The binder covers a surface made of a short stretch of helix and loop near the target's N-terminus, a segment rich in cysteine and proline, and one face of a long helix near the C-terminus. The target is nicotinamide riboside kinase 1 from Phasmatodea, the stick insects, or possibly one domain of it. All structures and binding effects here are inferred by computation, not observed.

Target sequence: MWLVVGISGVTCGGKSTLAKALHQALPGSRIISQDDYFLPEDSSRHILVPEMNHFNWEIMSSLDMEKMEIAISDILSTVPPVNKCPCIDTFPQVLIIEGFLILNYPPLLNLCQLKYYITLTREQCLLRRISRVYNPPDVPGYFEKCVWPEYVAHRDKVLGAVADVKVLDGSEDMETMIEHVFQDVKGFTQEVNNFSLSKVE

The starting design, a 75-residue minibinder, meets this surface with its second and third helices: SEQARLMAELRELMSPEDYEHFKQMLADVRGRMEAGYAGDDASGAERERREAHIDRIIVHHAEIMLDIVRARLAQ

Here is the predicted structure of the unmutated complex.
Amino acid sequence: MWLVVGISGVTCGGKSTLAKALHQALPGSRIISQDDYFLPEDSSRHILVPEMNHFNWEIMSSLDMEKMEIAISDILSTVPPVNKCPCIDTFPQVLIIEGFLILNYPPLLNLCQLKYYITLTREQCLLRRISRVYNPPDVPGYFEKCVWPEYVAHRDKVLGAVADVKVLDGSEDMETMIEHVFQDVKGFTQEVNNFSLSKVE
Amino acid sequence: SEQARLMAELRELMSPEDYEHFKQMLADVRGRMEAGYAGDDASGAERERREAHIDRIIVHHAEIMLDIVRARLAQ
């Protein structure tokens, strides 16, 4: 049985870093990153921002979500090797899905049992973004016109519509965020065990 | 230590084979987390925080396993 953990949020908020650290700490876990599913630059699905002569990469049409869904479905259909210990076989096996638009996409949103949204202030996000290299590179005004406004819109939709999403402060220590997720994994395991016991009645 | 207490309880409740497999799983987790910090130039205080963090994560794994074992025995 897979426990699906969705990590979404702001660019440069630490989504990939958190996912990788969780993967290191979770035996048998898998990661699927939305960054691997951007459409090729020559795709006809891209939306041009005419005043910048630059595509808007911050929107759903920049992504091959059908291909991402297939990759996730393939992992979820995997049967792990059978151990001789029933207790070890029931230990949570985690699939980590991370990406800036995963919780804005109902087919993925509905797969996630634990959901996190990482936030930053605009200033924090800008400072981190200017230190990164992108392909294609940001053009002047791209952060102000596209990156931040699209993030705010995506964030407000998720936080307004998804009742059980947990907000993480991207300026906090990574270790603090990891430990928060582990407390939730523990709680999930306790709820699964309690549900099974109540059904034995 | 808290880890030692939890592992002693697990040793009593699990078969010797299952207990050794779980111990190996925890050792593998620690090794992967430590490798994640490799090549980082960390202060002494940072290294202490990282070690404490890894210890807490190992404790979380042991607590989860204990919950599972107890639930199975209580059925």

## V29T

What happens when V29, in the binder's second helix, becomes threonine?

Prediction: V29T improves binding and is carried forward. Valine packs against target A25 and P27, while the similarly sized but more polar threonine keeps only A25. The contacts do not explain the gain.

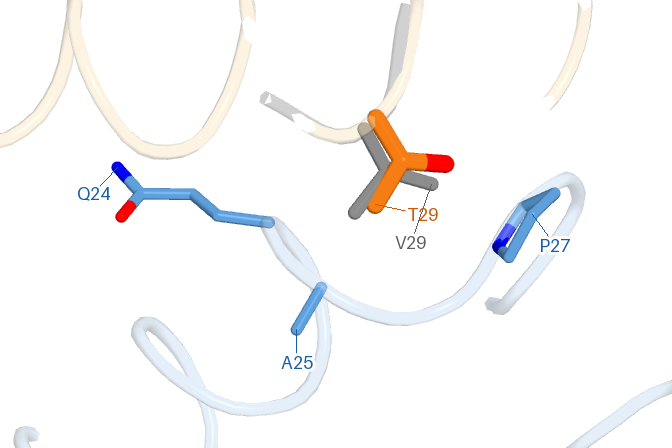
V29T beside target Q24, A25 and P27, with the old side chain gray, the new one orange and the target's residues blue. These views use one predicted model apiece and draw its polar contacts as dashes; the text goes by what most predictions agree on, which may be fewer bonds.

## M25F and Y37R

How does the second helix respond to M25F with Y37R?

Prediction: The pair ranks worse and is dropped. F25 keeps methionine's contacts with target P27 and F91 and adds I88. R37 loses tyrosine's hydrogen bond to target E175 and finds no steady partner, despite its complementary charge. Either replacement could be responsible.

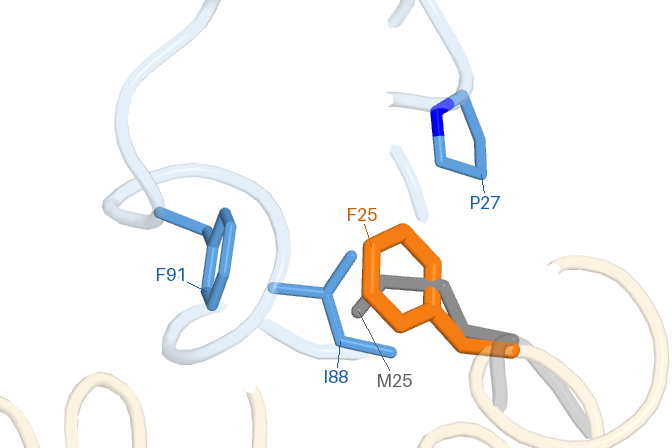
M25F with target P27, I88 and F91.

## F22L and I64V

What if two nonpolar side chains shrink, through F22L in the second helix and I64V in the third?

Prediction: Affinity falls sharply, and neither is kept. F22 rests on target I88 and F91, whereas leucine only grazes I88. Valine retains isoleucine's contacts with target F91 and K186 but loses P92 and T189. Binder M65 and I68 also leave F91, suggesting looser packing across this patch.

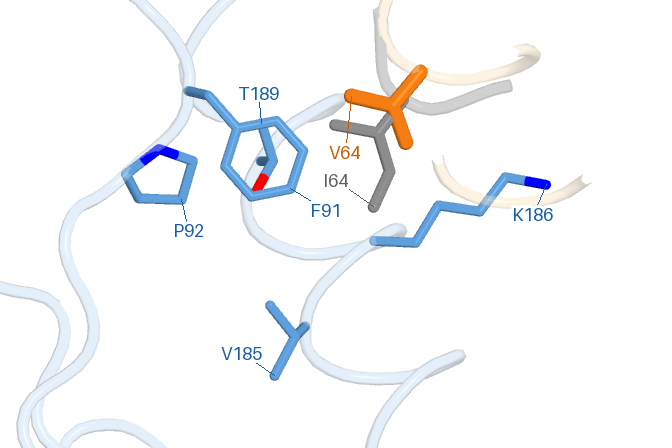
I64V among target F91, P92, V185, K186 and T189.

## F22L

What does F22L do alone?

Prediction: It ranks far worse than the best design so far, which still carries only V29T. No reliable binding pose emerges. This replacement is thus enough for a large predicted loss, perhaps because leucine cannot match the ring's reach toward target I88 and F91.

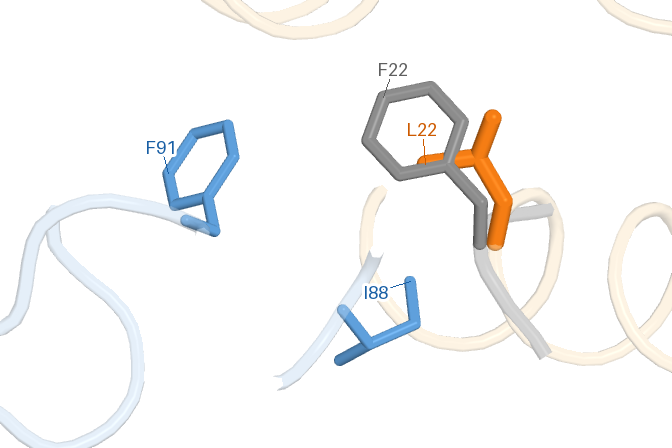
F22L, laid onto the earlier design's pose, near target I88 and F91.

## E63F

How does E63F fare in the third helix?

Prediction: E63F greatly impairs binding and is set aside. Glutamate packs against target K186 and forms a salt bridge with it, which phenylalanine cannot do. Losing that charge pair may matter, but the candidate has no dependable pose to inspect.

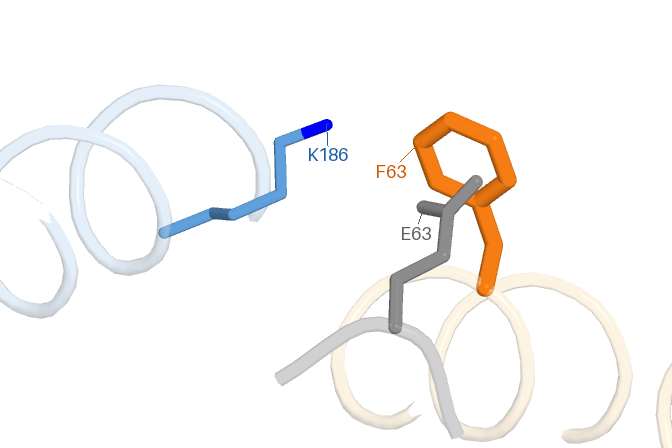
E63F and target K186.

## H21V and T29V

What follows from H21V in the second helix, together with T29V, which restores the original valine?

Prediction: This candidate comes out ahead and becomes the best design so far. V21 keeps histidine's contact with target C85 and adds I88, a natural partner for a nonpolar side chain. V29 touches target P27 again alongside A25, and binder R32 gains a hydrogen bond to the backbone of target H23. H21V is now the only difference from the start, so it accounts for the predicted gain over that design. Whether the reversion helps is unresolved.

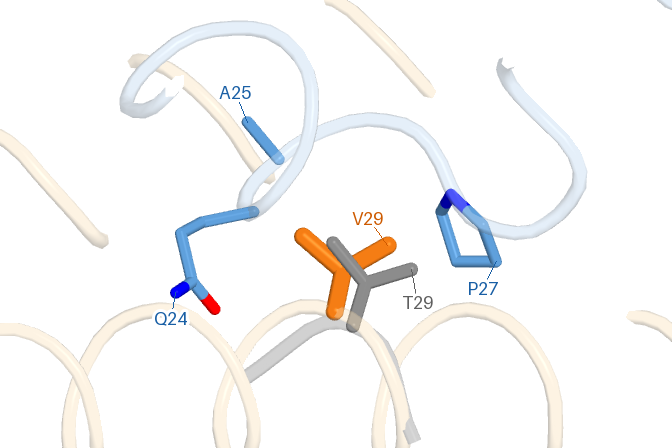
T29V beside target Q24, A25 and P27.

## H53F

What is the effect of H53F in the third helix?

Prediction: The candidate ranks worse and is not kept. Histidine packs against target E175, I178 and E179 and hydrogen-bonds to E179. The modelled binder now adopts another pose, with F53 against target E69, I72, S73 and L108. A ring without polar atoms may be a poorer match for the original acidic patch.

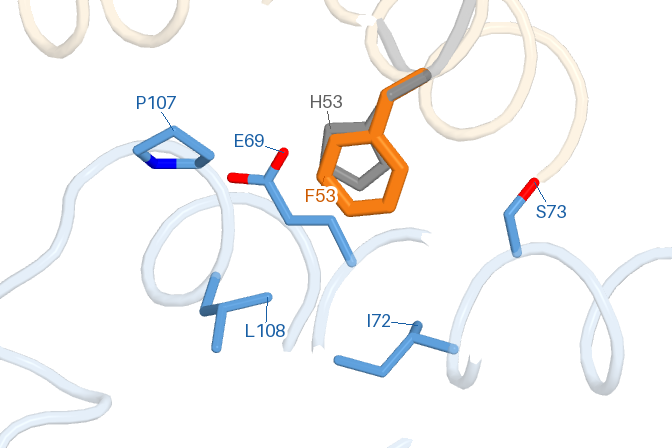
H53F near target E69, I72, S73, P107 and L108, with the old binder laid onto the new pose.

## M33V

And M33V, in the second helix?

Prediction: Affinity drops steeply, so methionine stays. M33 lies against target A25, but V33 meets target P107 and N110 in a different pose. Valine is shorter and less favorable in helices, either of which might unsettle the original fit.

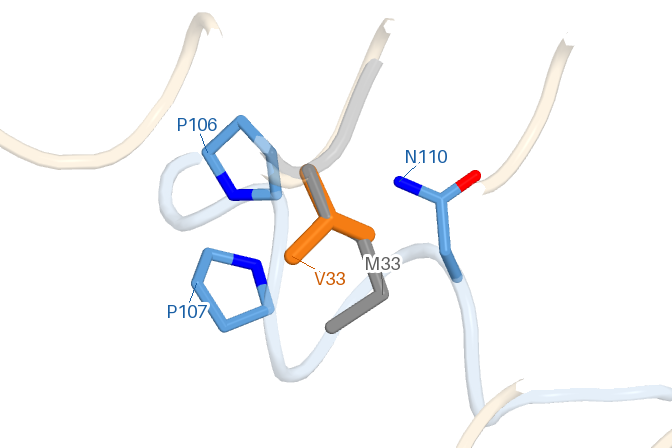
M33V near target P106, P107 and N110, with the old binder laid onto the new pose.

## I64Y

What does tyrosine do at position 64 of the third helix?

Prediction: I64Y comes out far behind and is discarded. In the best design so far, isoleucine sits among target F91, P92, V185, K186 and T189. Tyrosine loses V185 but adds Q190 and a hydrogen bond to T189, while binder E63 and A71 lose their packing on target K186 and N193. The bulky ring probably fits this pocket poorly, despite the new bond.

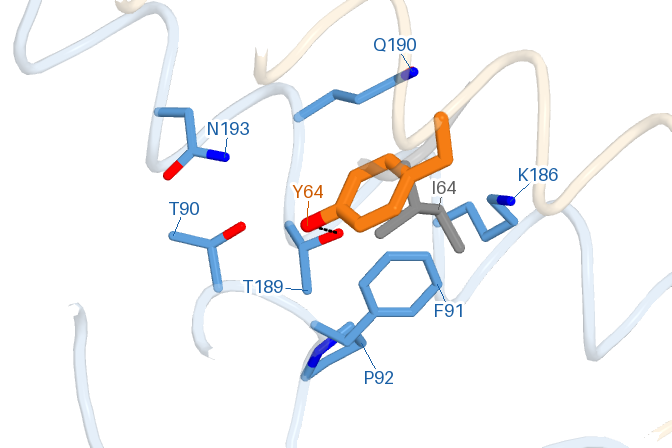
I64Y among target T90, F91, P92, K186, T189, Q190 and N193.

## I68P

One helical turn along, what comes of I68P?

Prediction: Binding is strongly impaired, and I68 stays. Isoleucine packs against target C87, T90 and F91, whereas proline merely brushes C87, T90 and N193. Proline also lacks the backbone NH that a helix uses for hydrogen bonding, so distortion may compound the lost packing.

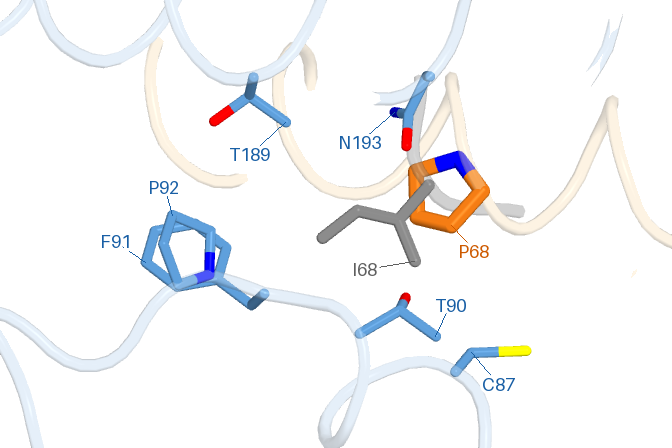
I68P with target C87, T90, F91, P92, T189 and N193.

## F22M and I57F

How do F22M in the second helix and I57F in the third fare together?

Prediction: They rank far worse, and both are dropped. Beforehand, F22 touches target I88, and I57 touches target E179 and F182. Afterward, the binder cannot be placed with confidence. Losing one ring or accommodating another could be the difficulty, but this candidate cannot separate the two.

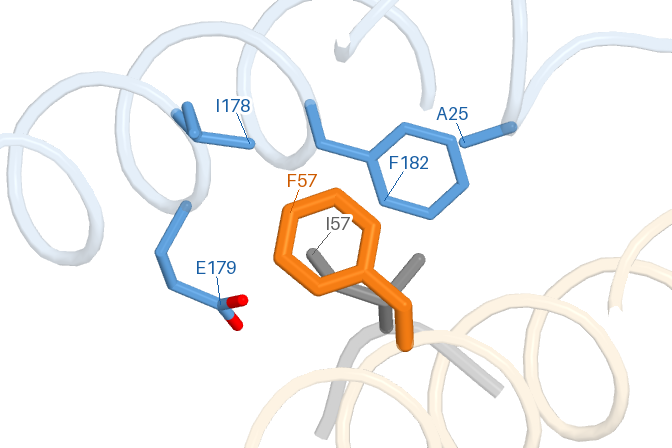
I57F near target A25, I178, E179 and F182.

## R32Q and H61Y

What about R32Q in the second helix with H61Y in the third?

Prediction: Affinity is about the same, and the pair is not adopted. Like arginine, Q32 hydrogen-bonds to the backbone of target H23 and Q24 and packs against Q24 and P27. Y61 likewise preserves histidine's bond to the backbone of target A25 and its packing on F91 and F182. Both new side chains seem able to do the same work as the old.

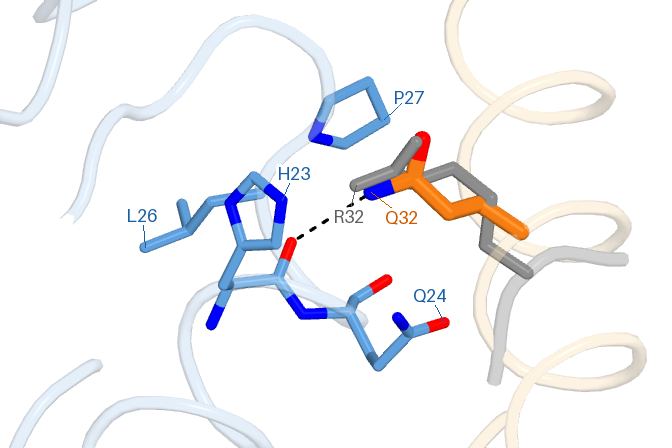
R32Q beside target H23, Q24, L26 and P27.

## I64R

How does arginine fare at position 64?

Prediction: I64R lowers affinity greatly and is left behind. Arginine still touches target F91 and K186 but gives up P92, V185 and T189, and it brings positive charge near a lysine. Valine, tyrosine and arginine each lose part of isoleucine's packing, suggesting that a close nonpolar fit matters, although valine appears only alongside F22L.

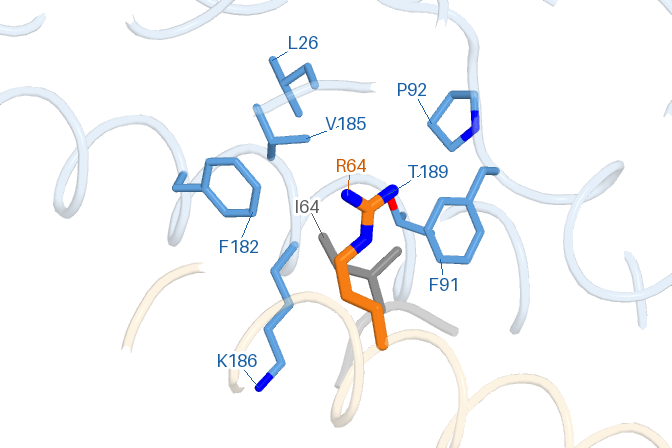
I64R among target L26, F91, P92, F182, V185, K186 and T189.

## H60F

What does H60F do in the third helix?

Prediction: Affinity rises, and H60F joins H21V in the best design so far. Histidine touches only target F182, while phenylalanine also packs against E179 and Q183. The larger nonpolar ring plausibly covers this helix face better. Elsewhere, binder R49 loses a salt bridge to target D173, and binder E46 no longer sits near the like charge of target E175.

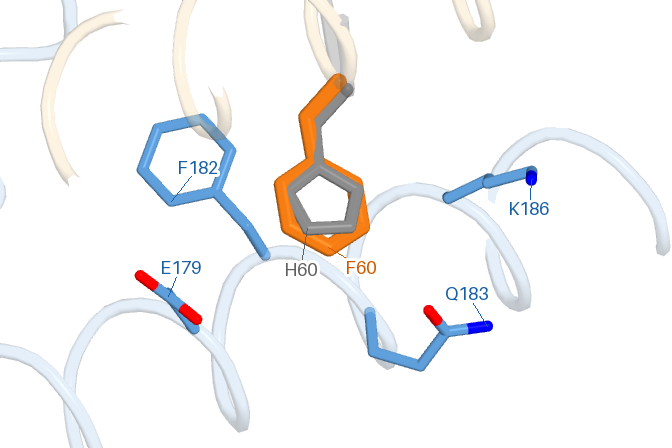
H60F with target E179, F182, Q183 and K186.

## R32W

What if R32, in the second helix, becomes tryptophan?

Prediction: R32W ranks about level, and arginine is retained. Tryptophan keeps the contact with target P27 but loses the packing on Q24 and the hydrogen bonds to the H23 and Q24 backbone. Those bonds may contribute little, or the broad ring may compensate.

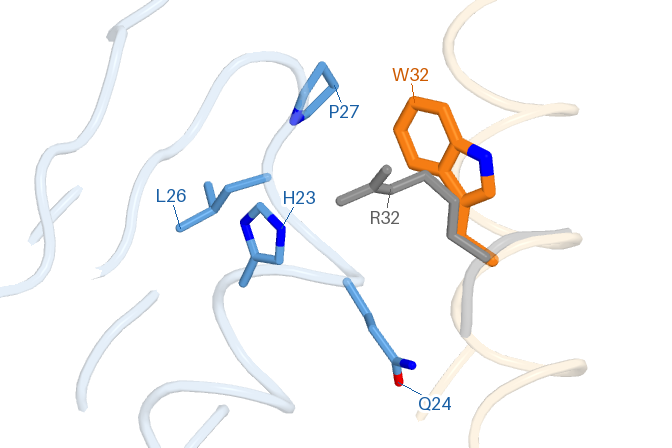
R32W beside target H23, Q24, L26 and P27.

## I57Y

What is the result of I57Y in the third helix?

Prediction: This candidate falls far behind and is not adopted. Tyrosine keeps isoleucine's contact with target F182, adds I178 and hydrogen-bonds to the E179 backbone. However, binder H53 loses its packing on I178 and its own bond to E179, suggesting that the ring crowds out a useful neighbor.

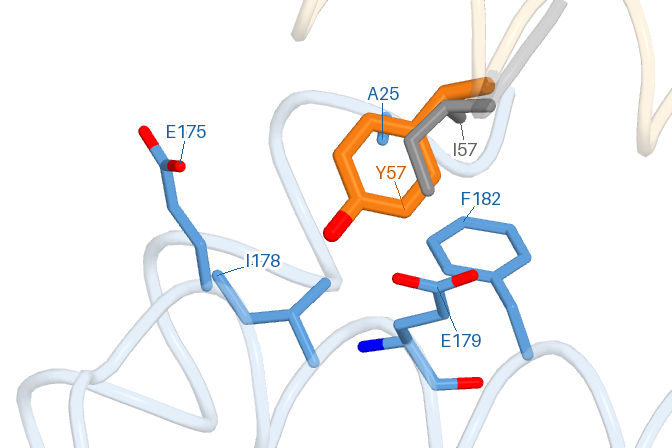
I57Y with target A25, E175, I178, E179 and F182.

## What this target wants

The best design overall carries H21V and H60F and ranks far better than the start, with a confidently predicted interface.

Final sequence: SEQARLMAELRELMSPEDYEVFKQMLADVRGRMEAGYAGDDASGAERERREAHIDRIIVFHAEIMLDIVRARLAQ

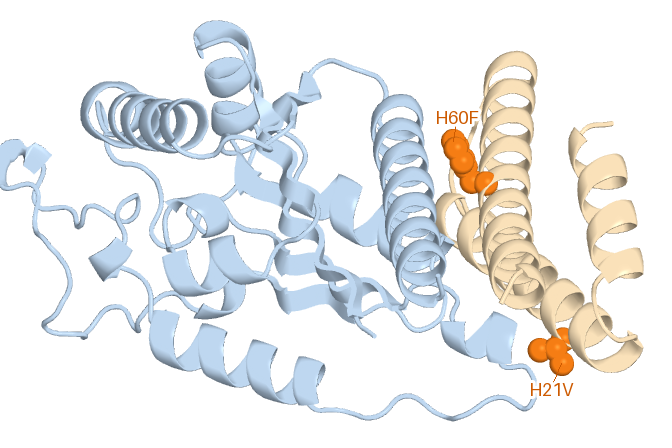
The final complex, with the target pale blue, the binder pale orange and the side chains that differ from the start as orange spheres.

The predictions favor close nonpolar packing at the center. Binder V21 and F22 meet target I88, while M25, I64, M65 and I68 gather around target F91. Binder I57 and F60 cover target F182, and M33 rests on target A25. Positions 22 and 60 appear to suit phenylalanine, 21 valine, 33 methionine, and 57, 64 and 68 isoleucine.

Around this core, they favor keeping polar partners: binder H53 for target E179, E63 for target K186 and, less certainly, Y37 for target E175. Binder position 32 looks tolerant, and position 61 accepts tyrosine, at least alongside R32Q.

They argue against shortening F22 or M33, putting bulky rings at 57 or 64, introducing charge at 64 or proline at 68, and trading H53 or E63 for phenylalanine. An added hydrogen bond does not ensure better predicted binding when it comes at the expense of neighboring contacts.